Tuning a nanobody against a Prevotella transposase

The target was an IS200/IS605 family transposase from an unclassified Prevotella.

Target sequence: MSKVFALYHIVFATSRRQPSLHGIDRQSFHRVIVNIAGEKNSKVFCINSVDDHLHLLVNLSATVSLSAFMNAIKAKSSSWVKHHSNSKTFTSWCSGYYACTVSPSMMKKSIAYIESQQEHHQRMNFDNEMRRIFEKLGLEYHPDELT

Starting nanobody, numbered sequentially along the chain: QVQLVESGGGLVQAGGSLRLSCAASGRTISDYTMGWFRQAPGKEREIVGAILTLMGITYYADSVRGRVTISRDYAQNTVYLQMNSLKPEDTAVYYCAANGNYLIGKSFGPGFVDYWGQGTQVTVSS

Backbone model:
Amino acid sequence: MSKVFALYHIVFATSRRQPSLHGIDRQSFHRVIVNIAGEKNSKVFCINSVDDHLHLLVNLSATVSLSAFMNAIKAKSSSWVKHHSNSKTFTSWCSGYYACTVSPSMMKKSIAYIESQQEHHQRMNFDNEMRRIFEKLGLEYHPDELT
Amino acid sequence: QVQLVESGGGLVQAGGSLRLSCAASGRTISDYTMGWFRQAPGKEREIVGAILTLMGITYYADSVRGRVTISRDYAQNTVYLQMNSLKPEDTAVYYCAANGNYLIGKSFGPGFVDYWGQGTQVTVSS
Repeated sequence: MSKVFALYHIVFATSRRQPSLHGIDRQSFHRVIVNIAGEKNSKVFCINSVDDHLHLLVNLSATVSLSAFMNAIKAKSSSWVKHHSNSKTFTSWCSGYYACTVSPSMMKKSIAYIESQQEHHQRMNFDNEMRRIFEKLGLEYHPDELT
Repeated sequence: QVQLVESGGGLVQAGGSLRLSCAASGRTISDYTMGWFRQAPGKEREIVGAILTLMGITYYADSVRGRVTISRDYAQNTVYLQMNSLKPEDTAVYYCAANGNYLIGKSFGPGFVDYWGQGTQVTVSS
């Protein structure tokens, strides 16, 4: 059996960044996400969410494309939020997502970042957070790609 | 299917040290994030720390940071919790836990534990 580490930091948001995850049972929501990832033979190291977006750190299965993984995550979790959560306002996820590979040596730093999302969003909105992430990567951030 | 058995609990004086063991059987510990949780009387079960055994990445709760160390021994298929500078508020039942989804850190809450041990009592006297 091959040993493959394909670590991704993934971020995606609710449609138009509406705070439509407000008031949902976060533990149940995160459990749904982790279970979907397991169905795609992928392992979640860390998950956190706020009212308008979530972060994942995942080891993507070598047999699953990132697009197939994200399709499954978005489709099944959207159904759960609509039919099994307390949300009155959720309609859909935005069509895009952020994904970047993470080296194993950077896992602790990535986990710490993901775990502090509630603190970050006391000081910084989603667009400013994504702009900072892209700047650290030397990339240009276009907000329309994540709406 | 992994079975987890804790040992090493007992009575210890404040300021003392104690080493807990969690022996796993049925599956190798390398398949899991292994964790230690504790439950004091009248309180909810809380994480103490965890190790993603395959990669050696550790996490420690803020309440115990600097006072505990988690280690692993593949030959004995066992993880350990070394606790130092024990305080009366560390008195609790300590549980070994495993999750097969590699969750670590604050994401590894009780609701994400796939397998629990039976627990071992730690009592810290003043």

All structures and effects on binding came from computed predictions rather than measurements.

The first candidate carried M55V in the nanobody's CDR2 loop, where the methionine lay against target F5, P104 and M107. The replacement was expected to reduce affinity, so the starting design remained the reference, the best design so far. Valine kept only the contact with F5, probably because it was too short to reach the others.

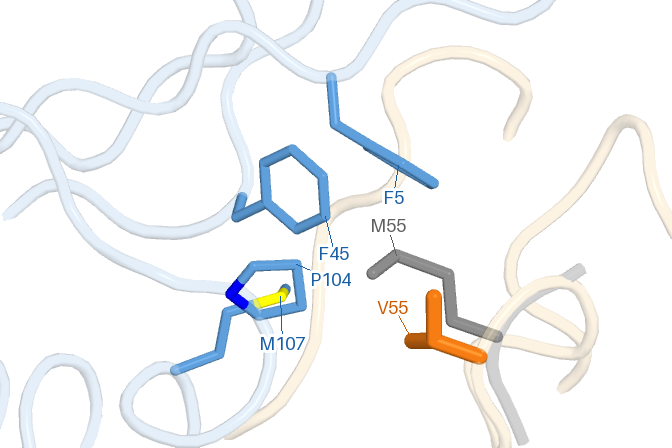
M55V beside target F5, F45, P104 and M107, with the old side chain gray, the new one orange and target residues blue. The close-ups each come from a single predicted structure, whose polar contacts are dashed; the description keeps to bonds found in a majority of the models.

In the CDR3 loop, I104P replaced a residue whose backbone hydrogen-bonded to that of target F45. Predicted affinity fell sharply, and the nanobody could not be placed reliably. Proline lacks an amide hydrogen and restricts the backbone, either of which could have upset pairing with this target strand.

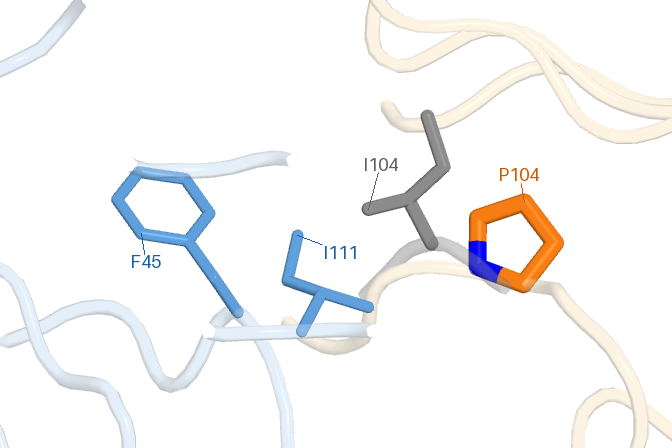
I104P near target F45 and I111.

I104G/F112L changed the same isoleucine along with CDR3's F112, which rested on Q27, H30, R31 and V34 of a target helix. The pair was expected to reduce affinity. G104 only grazed the target, while L112 kept H30 and R31. Target R31 also gained hydrogen bonds to the backbone of binder L112 and V113, and a salt bridge to D114. A looser loop and lost strand pairing at glycine may have outweighed those gains.

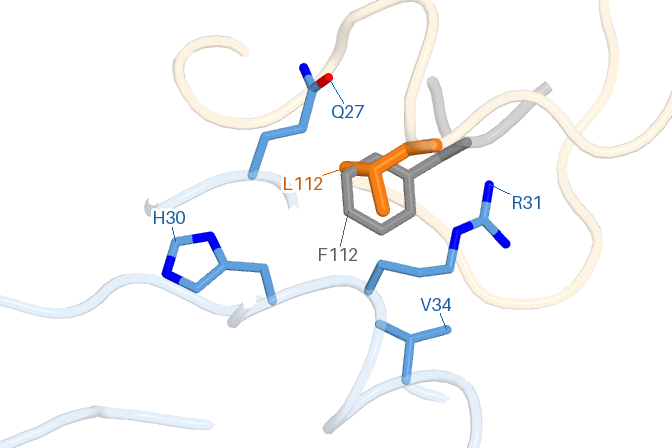
F112L against target Q27, H30, R31 and V34.

N101I/L103D altered CDR3 residues that both touched target V34 and paired with the backbone of V44, against which L103 also packed. A large loss of affinity was predicted, with no dependable binding arrangement. Putting charged aspartate on a nonpolar patch was a plausible cause, though the isoleucine may have contributed.

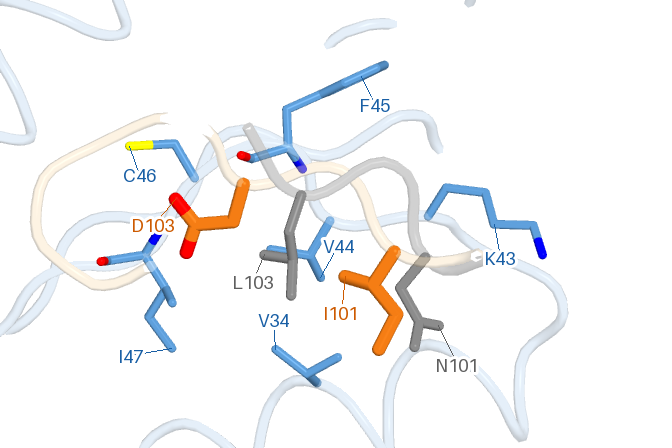
N101I/L103D laid onto the reference pose, near target V34 and K43 through I47.

N101L/F112H replaced that asparagine, with its hold on target V34 and V44, together with the phenylalanine on the target helix. This candidate was expected to reduce affinity greatly. Its position on the target was uncertain, so the contacts could not show which replacement mattered.

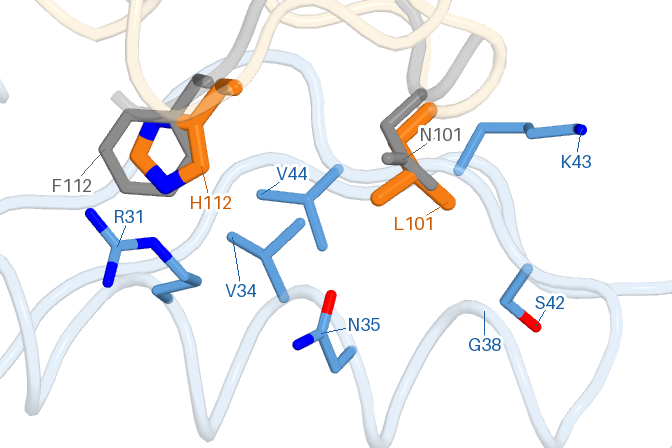
N101L/F112H among target residues including R31, V34, K43 and V44.

Y102F/F112I removed the hydroxyl from a CDR3 tyrosine lying on target K43 and F45, and swapped the helix-facing phenylalanine for isoleucine. Computed affinity dropped steeply, and no convincing complex emerged. Isoleucine branches close to the backbone and may have fitted poorly, but the missing hydroxyl could also have mattered.

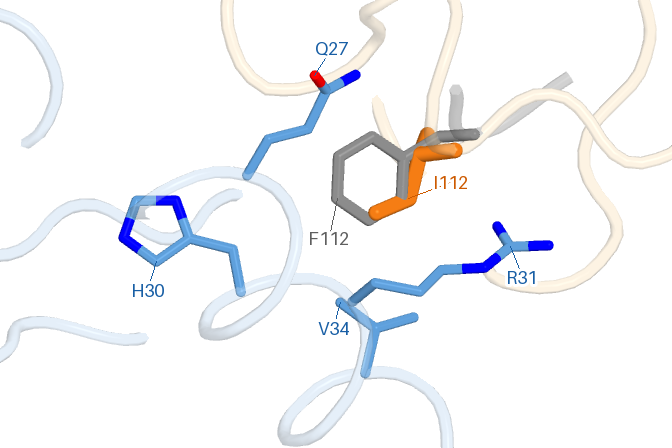
F112I beside target Q27, H30, R31 and V34.

K106V changed a CDR3 lysine that leaned on target E115 and hydrogen-bonded to it through its own backbone. The expected effect was reduced affinity. Valine preserved both interactions, although binder L103 lost touch with target V34. Positive charge near the glutamate may have been useful even without a salt bridge.

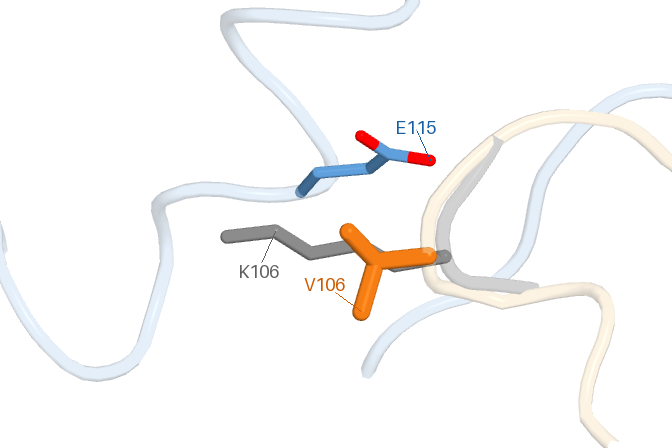
K106V next to target E115.

Back in CDR2, L52I reshaped a side chain that sat against target F45. It was expected to enhance affinity, and this candidate became the reference. Isoleucine still met F45, and binder M55 now did too. Moving the branch point perhaps let the two side chains fit around the aromatic ring together.

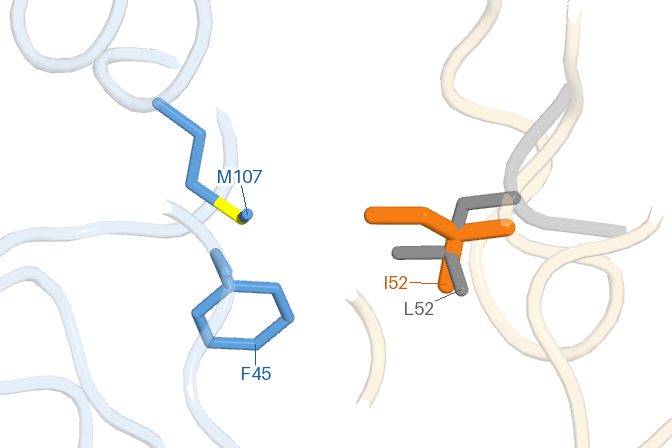
L52I with target F45 and M107.

With L52I carried forward, S107T/F112N changed a CDR3 serine that hydrogen-bonded to the backbone of target I47, plus the phenylalanine then covering Q27, H30 and R31. Modelled affinity was much lower. Threonine kept the bond and added contact with target C46, whereas asparagine merely brushed R31. Lost nonpolar packing on the helix seemed the likelier cause, though neither replacement was tried alone.

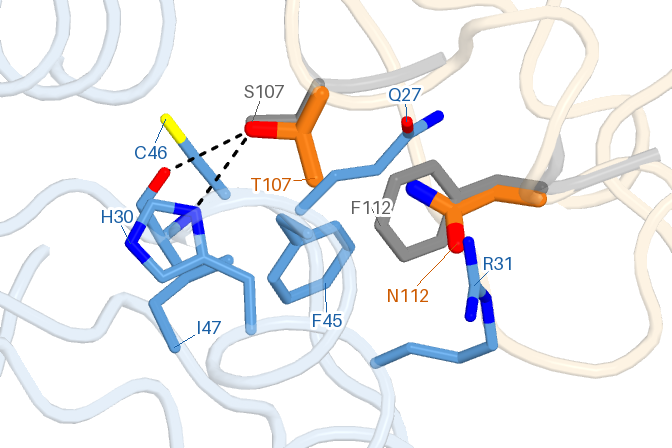
S107T/F112N near target Q27, H30, R31 and F45 through I47.

Y102V/F112L exchanged aromatic rings for smaller aliphatic groups, one facing target K43 and F45 and the other facing the helix. Together they were expected to reduce affinity severely, and the binding geometry was unresolved. Since leucine at 112 had packed against the helix earlier, suspicion fell on the loss of the tyrosine.

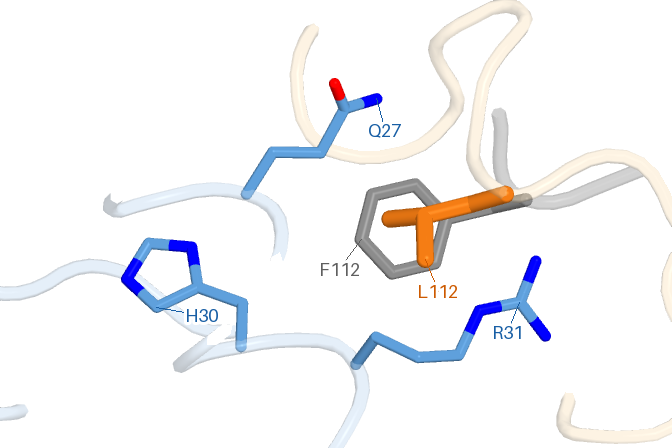
F112L alongside target Q27, H30 and R31.

L54S/F112L paired the same helix-facing replacement with a change to a CDR2 leucine that touched target F5. This combination was expected to enhance affinity and became the new reference, with L52I retained. S54 made no lasting contact, and CDR2 lost its contacts with target M107 and K108. L112, however, nestled against target H30, R31 and V34, while R31 again bonded to the backbone of binder L112 and V113 and formed a salt bridge with D114.

That network had also appeared in I104G/F112L, suggesting that the smaller leucine let the loop close around the arginine. Still, the other candidates containing F112L had fared worse than their references, and its contribution could not be separated from that of L54S.

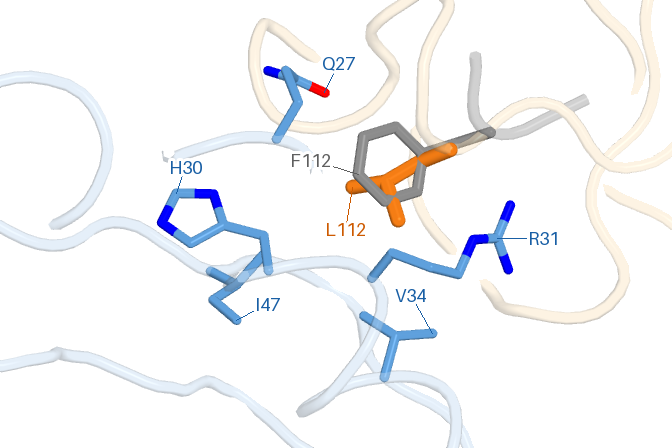
F112L with target Q27, H30, R31, V34 and I47.

On this background, L103I/D114P altered the CDR3 leucine paired with target V44 and the aspartate bridging to R31. Affinity was predicted to decline. Isoleucine touched V34 and V44 but lacked the backbone bond, and proline made no stable contact. Binder S107 switched from target I47 to E115, while L112 lost V34 and its bond to R31. The loop appeared to have shifted, which either replacement could have caused.

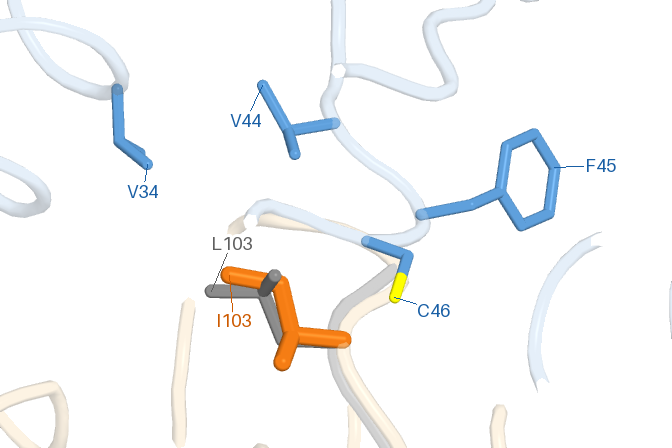
L103I among target V34, V44, F45 and C46.

M55I replaced the CDR2 methionine, which by then lay against target F5 and F45. It was expected to reduce affinity. Isoleucine reached only F5, and binder L112 lost target V34, despite new packing by binder I57, Y102 and L103. As with valine, a branched side chain seemed unable to match methionine's flexible reach.

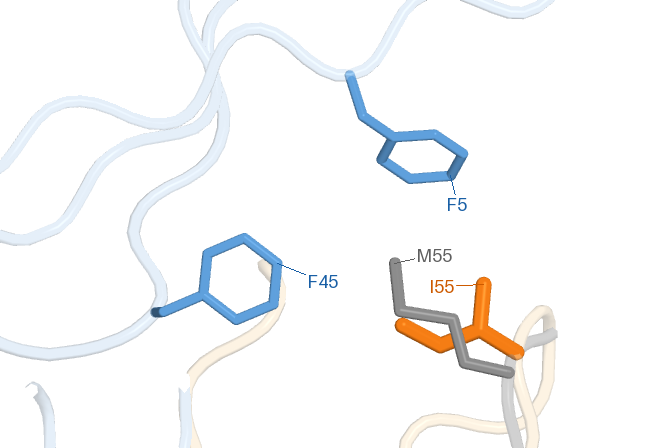
M55I beside target F5 and F45.

L103S put a small polar residue where leucine packed against target V44 and paired with its backbone. Expected affinity plunged, leaving no trustworthy placement of the nanobody. Serine can make the same backbone bonds, so leucine's nonpolar bulk probably helped hold this stretch against the strand.

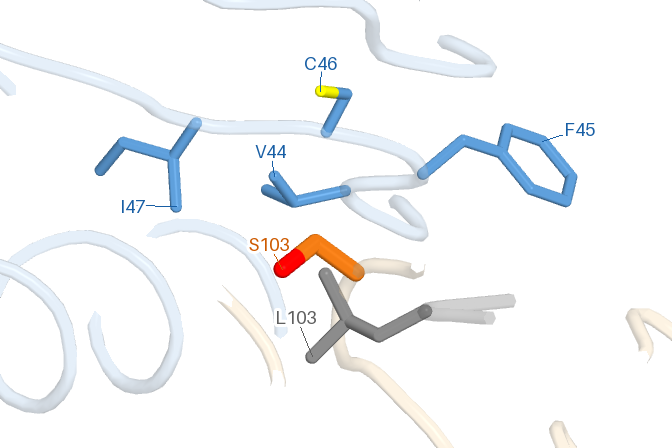
L103S near target V44, F45, C46 and I47.

In Y102A/G105M, the tyrosine had rested on target K43 and F45 and bonded to the V44 backbone, while the CDR3 glycine had only skimmed E115. The candidate was expected to reduce affinity greatly, and its fit to the target was unclear. Removing the ring, crowding the glycine's position, or both might have unseated the loop.

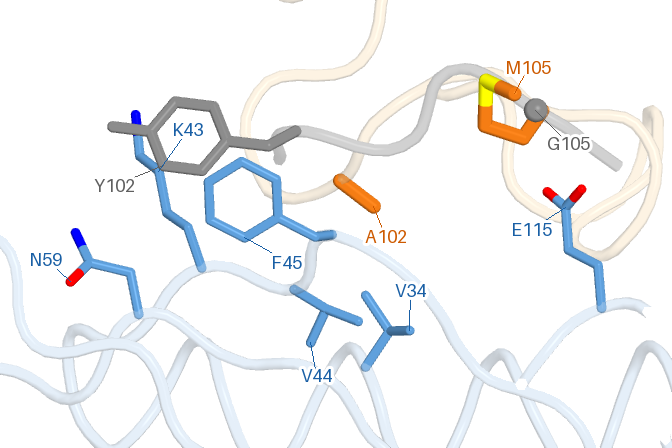
Y102A/G105M laid onto the reference pose, with target residues including K43, V44, F45 and E115.

M55Y introduced an aromatic ring where methionine met target F5 and F45. The prediction was a large reduction in affinity. Tyrosine still touched both, but binder N101 and Y102 lost their hydrogen bonds to target V44, and packing around V34 was rearranged. The bulky ring may have pushed CDR3 out of alignment.

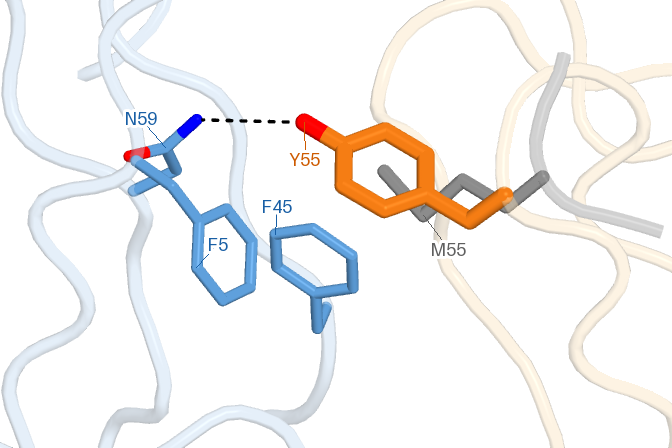
M55Y against target F5, F45 and N59.

M55E/L112T placed polar side chains at that methionine and at the leucine covering target H30, R31 and V34. These replacements were expected to reduce affinity sharply. Glutamate traded the aromatic contacts for a salt bridge with target K43, and threonine scarcely reached the helix. Binder residues 100 through 102 lost their bonds to the strand, although I104 paired with target F45. The new salt bridge apparently could not repay the lost packing and hydrogen bonds.

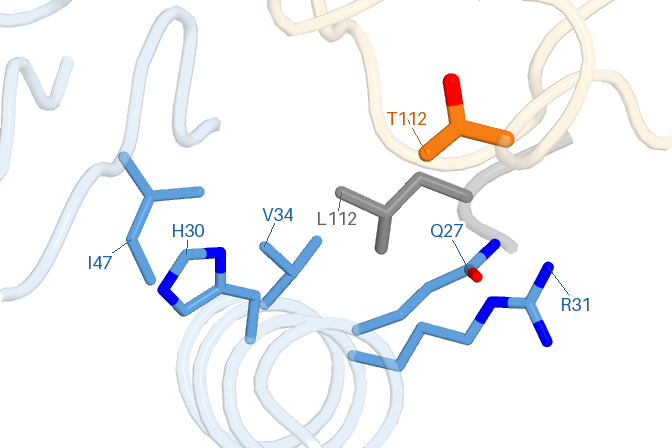
L112T facing target Q27, H30, R31, V34 and I47.

The best design overall was L52I/L54S/F112L. Its interface was modelled with confidence, and its replacements together were expected to enhance affinity greatly over the start.

Final sequence: QVQLVESGGGLVQAGGSLRLSCAASGRTISDYTMGWFRQAPGKEREIVGAIITSMGITYYADSVRGRVTISRDYAQNTVYLQMNSLKPEDTAVYYCAANGNYLIGKSFGPGLVDYWGQGTQVTVSS

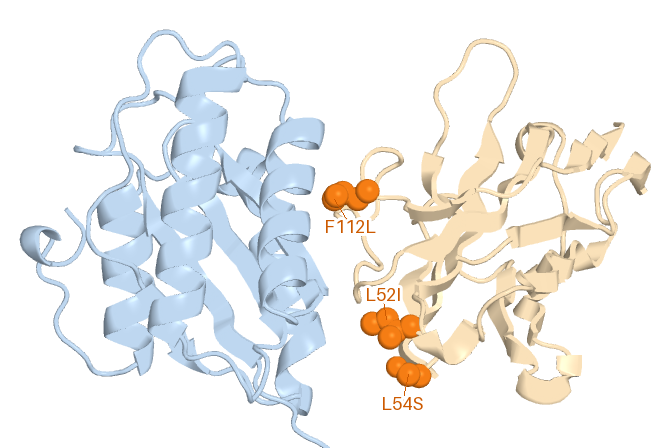
The final complex, with the target pale blue, the binder pale orange and side chains differing from the start as orange spheres.

The predictions favored a binder whose CDR3 gripped both a strand and a helix of the target. Binder residues 100 through 103 hydrogen-bonded along target K43 and V44, with leucine preferred at 103. Asparagine at 101 and tyrosine at 102 looked worth keeping, although they were only changed alongside other residues. K106 met target E115, and S107 held the I47 backbone. At the helix, the favored arrangement had a nonpolar leucine at binder position 112, with the backbone of residues 111 through 113 and an acidic D114 surrounding target R31.

In CDR2, the predictions favored isoleucine at 52 against target F45 and a long, flexible methionine at 55 spanning F5 and F45, while 54 could be a small serine, at least alongside L112. They argued against branched or aromatic replacements at 55, polar residues at 103, proline at 104 and valine at 106. Paired replacements also cautioned, less directly, against charge at 55, glycine at 104, polar side chains at 112 and proline at 114.